Nanobody mutations against a Bacteroidaceae HTH domain-containing protein

Target, an HTH domain-containing protein from Bacteroidaceae: MNTLVQLHRILELHQLIRSERTGHYTDLAAKLHVSVRTISNYFDELREMGAKIGFDELHTTYYYKNGFDMVYRFEIKVSSTEDNMLREEPTRISDG

Starting nanobody, numbered sequentially along the chain: QVQLVESGGGSVQAGGSLRLSCAASGNNFPLFIMGWFRQGPGKEREGVASILLVKSKTYYTDSVKGRFTISQDNAKNTIYLQMNSLKPEDTAMYFCAGDRGIDPGPLDVEDYKYWGRGTQVTVSS

Computed backbone of the complex, before any changes:
Amino acid sequence: MNTLVQLHRILELHQLIRSERTGHYTDLAAKLHVSVRTISNYFDELREMGAKIGFDELHTTYYYKNGFDMVYRFEIKVSSTEDNMLREEPTRISDG
Amino acid sequence: QVQLVESGGGSVQAGGSLRLSCAASGNNFPLFIMGWFRQGPGKEREGVASILLVKSKTYYTDSVKGRFTISQDNAKNTIYLQMNSLKPEDTAMYFCAGDRGIDPGPLDVEDYKYWGRGTQVTVSS
């Protein structure tokens, strides 16, 4: 299972906890198509990042006790046709 | 609602062994963690051992490492505490506890919602 799939699943779990729509951990396992052991590992990873996670028995959901939020930003760009007309490419990074 | 019932307490001479059991009932909602706590005469309740039920990951307070072993039987919704090489300072009321959250310390009394009534362990010299 590649690292990008694991990251996507952890981010999806984070959003479910933040929006308080998780169900029990067995429901999370079904939603994310992983084992309950994997859900437990994801909880450990979130806690290592500083999350404090409780369980609301009335609403059947995990939630963050401490306002934890993950802000993750990356950018994927594809050069426009005008940029590609110059055909400029670095052959390699020279800082080896 | 979860009910926790301990058994296996008693009196034993120093160096002896006891095995405690804690059965969980009424568990339409699975617990995430269970553990053993103890309270000696004139002392505060303290964590002894706990186990994450999904991963079977165990935690022990330092004074019992190498002597006590926590284990589980998920088919019976039961955890155990095997206590070997018992010392007079192990004398205490032993409580089973459980919780559905994973916050924060696995041996912290404040973090467990469900508690048994306790079973007495007495170790004589």

All structures and binding outcomes here are computational predictions, and none comes from an assay.

Problem: What does K55R+D103S, in CDR2 and CDR3, do to the starting nanobody?

Solution: Predicted affinity is about the same, so the starting design remains the current lead. One mutation keeps a positive charge and the other removes a negative one, but neither design settles into a reliable pose.

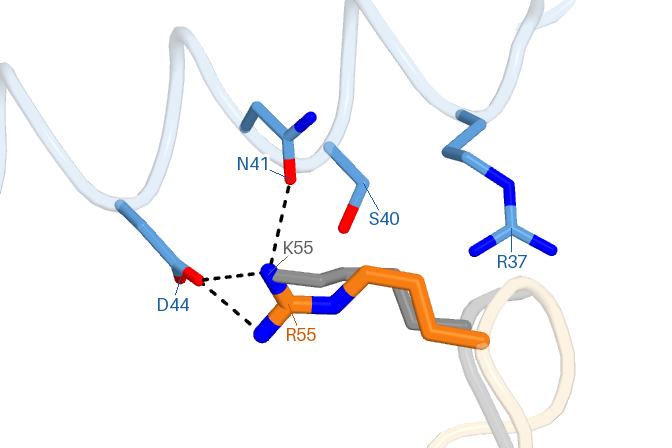
K55R near target R37, S40, N41 and D44, with old side chains gray, new ones orange and target residues blue in all close-ups. In every panel, a dashed line is a polar contact in that particular model; the text goes by what most predictions agree on, which may be fewer bonds.

Problem: How does L31R+V54A+G101L+Y114A, spanning all three CDRs, compare?

Solution: It comes out behind in the prediction and is dropped. With binding geometry still uncertain, contacts cannot explain why.

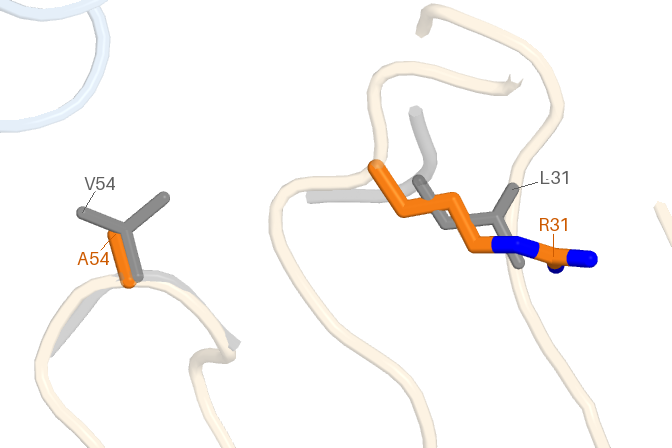
V54A and L31R, with the old binder laid onto the new pose and no target residue close enough to draw.

Problem: What happens with larger CDR3 side chains, G101T+D103Y?

Solution: Predicted affinity is lower, and the current lead stays. Again, neither design has a dependable interface to interpret.

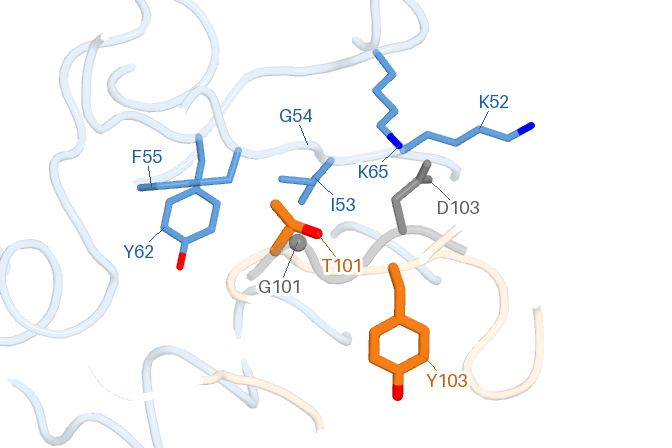
D103Y and G101T near target K52, I53, G54, F55, Y62 and K65.

Problem: What is the effect of F29Y+P30G in CDR1?

Solution: This design comes out ahead in the prediction and becomes the current lead. A credible pose appears: binder Y29 lies against target H24 and T26 and hydrogen-bonds to T26, while binder G30 grazes target H24, Y25 and Y62. The added hydroxyl may suit this polar helix edge, and glycine may free the loop to fit, but their contributions cannot be separated.

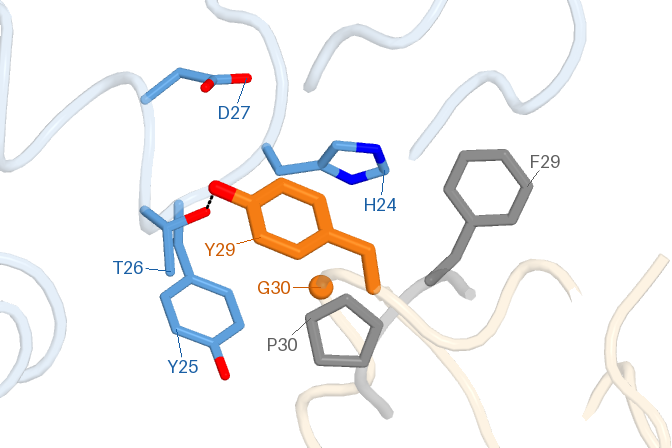
F29Y and P30G near target H24, Y25, T26 and D27.

Problem: How does R100F in CDR3 fare?

Solution: Predicted affinity falls, so R100 stays. Both side chains rest on target H24, F55 and E57, but the mutation loses a salt bridge to E57 and a backbone hydrogen bond to target Y62. Binder K113 pairs with E57 instead, while binder D99 comes near that like charge and binder F32 leaves target F43. The replacement bridge apparently does not cover these costs.

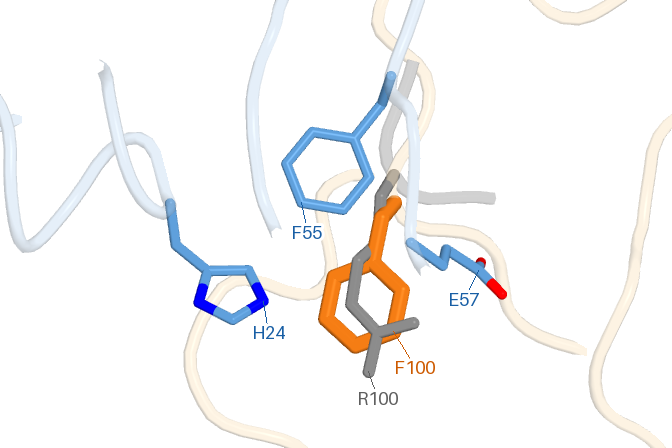
R100F beside target H24, F55 and E57.

Problem: What follows from G101F+Y114D, both in CDR3?

Solution: The design falls far behind in the prediction and is discarded, with no reliable pose. Binder G101 only brushes target F55, while binder Y114 contacts and hydrogen-bonds to target E57. Phenylalanine might crowd the loop, and aspartate might repel E57.

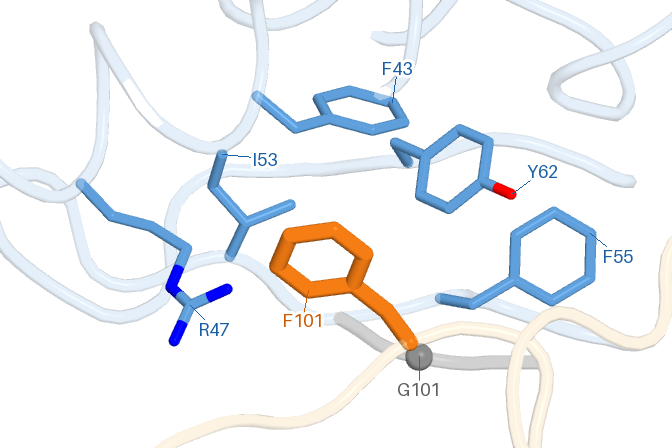
G101F near target F43, R47, I53, F55 and Y62.

Problem: Where does G30S+L31Y+F32N+P104E, in CDR1 and CDR3, leave the nanobody?

Solution: Predicted affinity is far lower, the pose becomes uncertain, and the current lead stands. In that lead, L31 makes a backbone hydrogen bond to target Y25, F32 sits against target Y25 and F43, and P104 has no lasting contact. A small polar asparagine probably suits those aromatic rings poorly, though any of the four mutations could contribute.

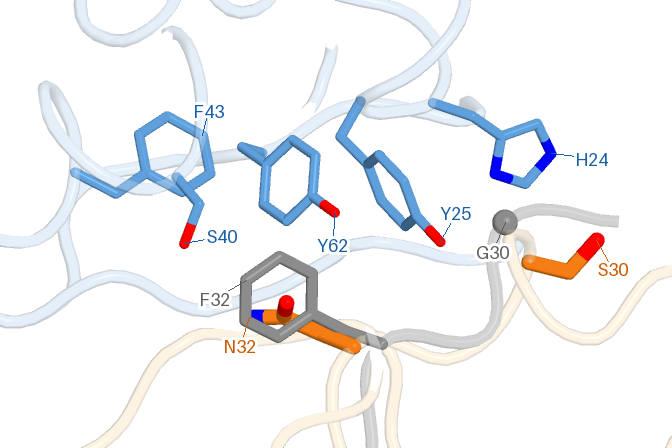
F32N and G30S near target H24, Y25, S40, F43 and Y62.

Problem: What about V54W+I102E, in CDR2 and CDR3?

Solution: The prediction puts it far behind, without a trustworthy pose, and it is set aside. Binder V54 fits against target helix residues Y25, V36 and R37, where tryptophan may be too bulky. Binder I102 nestles among target F43, R47, I53 and Y62, a largely hydrophobic site where burying glutamate could be costly.

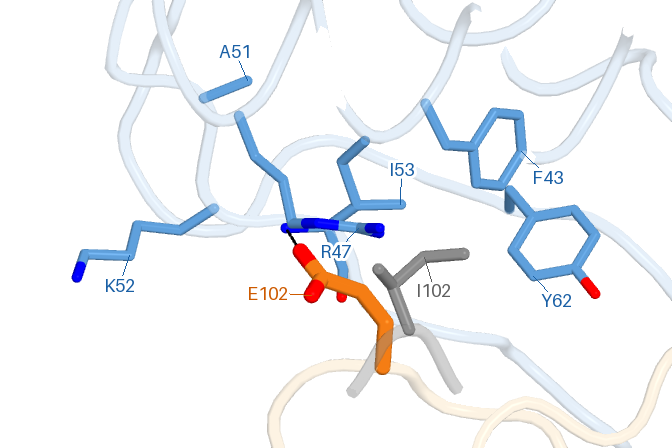
I102E near target F43, R47, A51, K52, I53 and Y62.

Problem: How does G30F+L31S+V54T+D103W, across the three CDRs, perform?

Solution: Predicted affinity is far lower, and nothing is kept. Binder G30 and D103 make only glancing contacts, so large rings there might collide with the target, while threonine brings a hydroxyl to valine's packing site. Without a clear pose, these remain guesses.

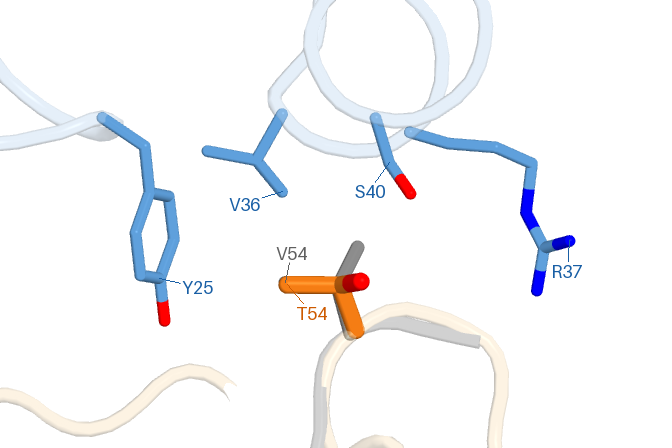
V54T near target Y25, V36, R37 and S40, with the variant laid onto the earlier design's pose.

Problem: What does L52E in CDR2 change?

Solution: Predicted affinity is higher, making this the current lead. Neither leucine nor glutamate steadily touches the target, so the effect seems indirect. Binder D103 now packs against target R47 and K52 and forms a backbone-to-backbone hydrogen bond with strand residue I53, although binder F32 loses target F43.

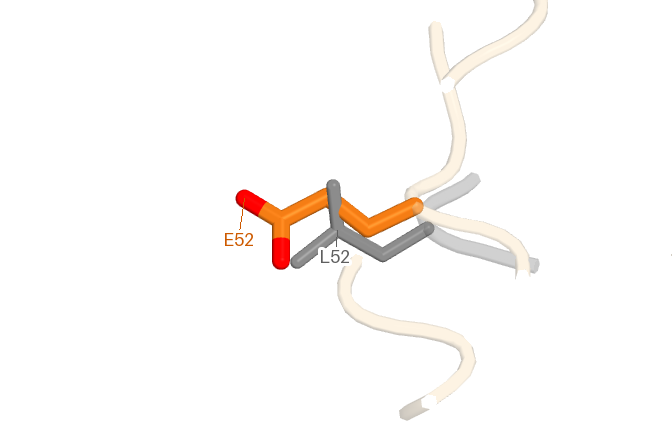
L52E, with no target residue close enough to draw.

Problem: With binder E52 in place, how does R100F compare?

Solution: It comes out behind in the prediction and is not adopted. Phenylalanine keeps the packing on target H24, F55 and E57, and binder K113 again takes over the salt bridge to E57. However, binder Y29 loses a hydrogen bond to target D27, and binder D103 loses its R47 packing and its backbone pairing with I53, which may explain the decline.

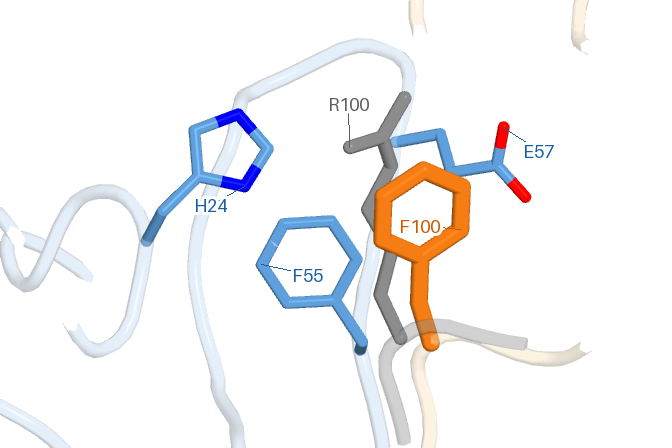
R100F in the E52 nanobody, beside target H24, F55 and E57.

Problem: What results from K57R+R100F+G101S+I102P, in CDR2 and CDR3?

Solution: Predicted affinity is higher, and all four mutations enter the current lead. Binder R57 reaches target D44 for a salt bridge that lysine lacked, despite nearing the positive target R47. Binder S101 hydrogen-bonds to the backbone of target I53, while binder P102 keeps isoleucine's packing on F43, I53 and Y62. Binder positions 102 and 103 lose their backbone pairing with I53, but binder F32 regains target F43 and binder K113 bridges to target E57. Since R100F alone lowers predicted affinity, its partners may compensate for it or change its fit.

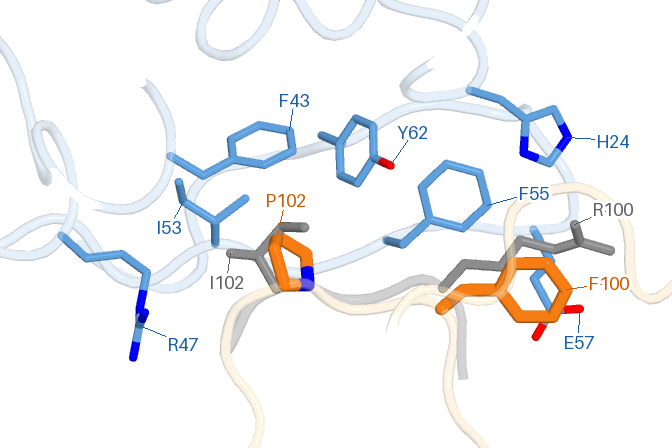
I102P and R100F near target H24, F43, R47, I53, F55, E57 and Y62.

Problem: What does Y29F+F32K+V54A+R57D do to CDR1 and CDR2?

Solution: The design lands far behind in the prediction, has no dependable pose and is dropped. Binder position 29 loses its hydroxyl beside target T26, lysine replaces the ring against target Y25 and F43, and alanine shortens position 54. Aspartate also replaces the salt-bridge partner of target D44, possibly repelling it. No single cause is isolated.

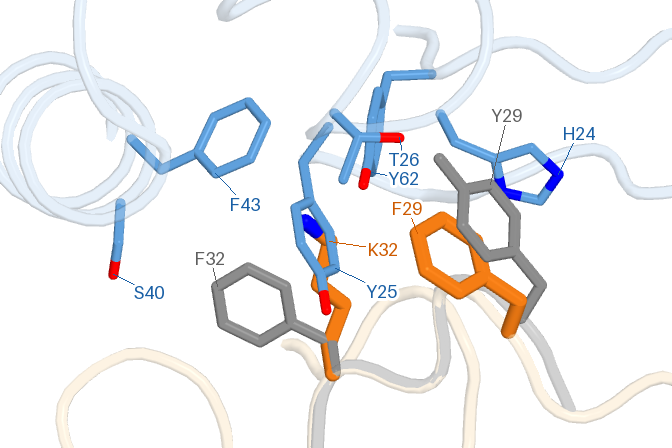
Y29F and F32K near target H24, Y25, T26, S40, F43 and Y62, with the variant laid onto the earlier design's pose.

Problem: How does V54A+P104I, in CDR2 and CDR3, turn out?

Solution: It comes out ahead in the prediction and takes over as the current lead. Binder A54 keeps valine's contacts with target Y25 and V36 but releases S40, and binder K55 gains a backbone hydrogen bond to target R37. The smaller side chain may let CDR2 approach the helix, which suggests that other mutations hurt the earlier V54A designs. Position 104 has no steady contact before or after, but could affect loop shape.

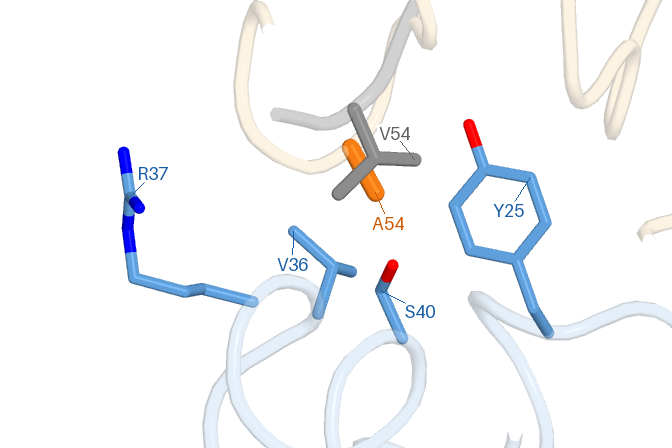
V54A beside target Y25, V36, R37 and S40.

Problem: What comes of L31W+F32N+K55L+K113H, in all three CDRs?

Solution: Predicted affinity is far lower, no convincing pose remains, and the current lead is retained. Leucine cannot reproduce binder K55's hydrogen bond to target N41 or salt bridge to D44, and mostly neutral histidine is a poor substitute for binder K113 opposite target E57. The ring of binder F32 also goes, so several losses may add up.

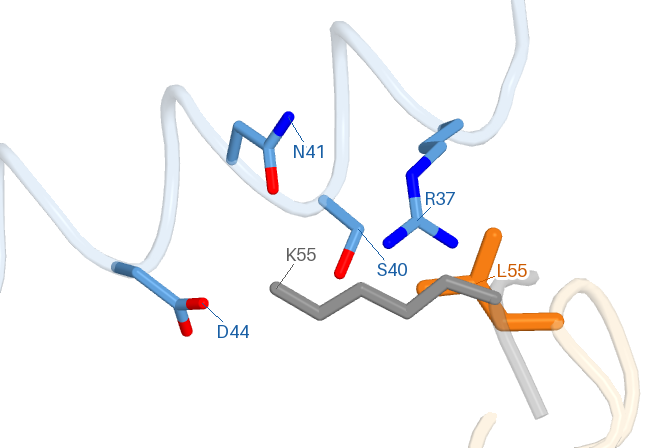
K55L near target R37, S40, N41 and D44.

Problem: What is the effect of D103G in CDR3?

Solution: It comes out behind in the prediction, so D103 stays. The aspartate packs against target R47, K52 and I53, forms a salt bridge with R47 and hydrogen-bonds to the I53 backbone. Glycine only skims R47 and I53, suggesting that the acidic side chain helps anchor this version of the loop.

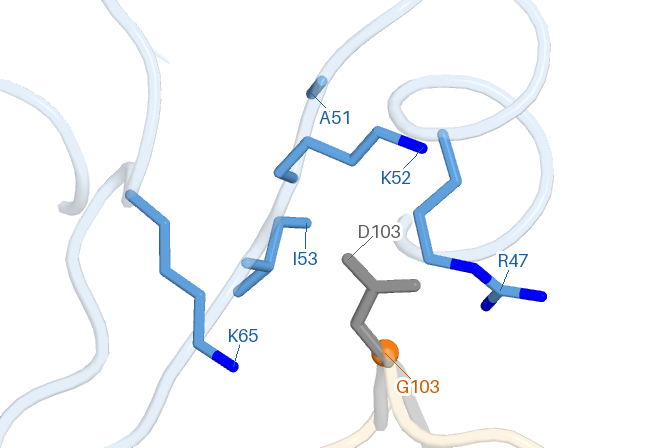
D103G near target R47, A51, K52, I53 and K65.

The best design carries F29Y+P30G+L52E+V54A+K57R+R100F+G101S+I102P+P104I. Its predicted affinity is far higher than the starting nanobody's, and its interface is modelled with confidence.

Final nanobody: QVQLVESGGGSVQAGGSLRLSCAASGNNYGLFIMGWFRQGPGKEREGVASIELAKSRTYYTDSVKGRFTISQDNAKNTIYLQMNSLKPEDTAMYFCAGDFSPDIGPLDVEDYKYWGRGTQVTVSS

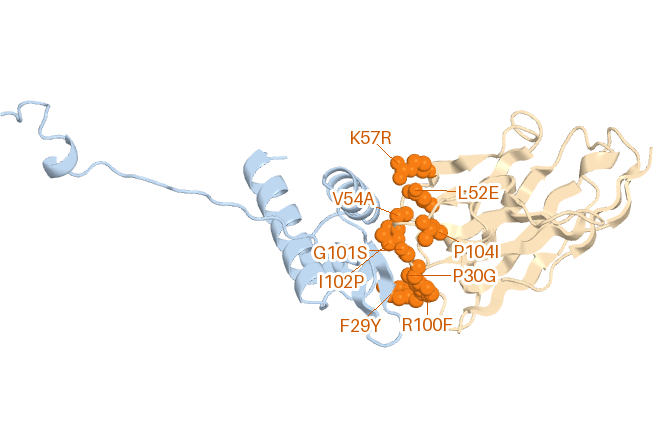
The final complex, with the target pale blue, the binder pale orange and side chains that differ from the start as orange spheres.

For this target, the predictions favor nonpolar packing surrounded by matched charges and hydrogen bonds. In CDR1, that means tyrosine at 29 against target H24 and T26, glycine at 30, a backbone bond from L31 to target Y25, and phenylalanine at 32 against target Y25 and F43. In CDR2, they favor a small residue at 54, positive side chains at 55 and 57 facing target D44, and glutamate at 52, which seems to act indirectly.

In CDR3, they favor serine at 101 bonding to the target I53 backbone, a nonpolar residue at 102 against target F43, I53 and Y62, aspartate at 103 facing target R47, and K113 and Y114 meeting target E57. Phenylalanine at 100 is favored only alongside its accompanying mutations.

The predictions argue against removing the side chain at binder position 103. They also disfavor polar or charged replacements at 32, glutamate at 102, bulky rings at 30, 54 or 101, and acids facing target D44 or E57, though these warnings rest on designs with several mutations at once.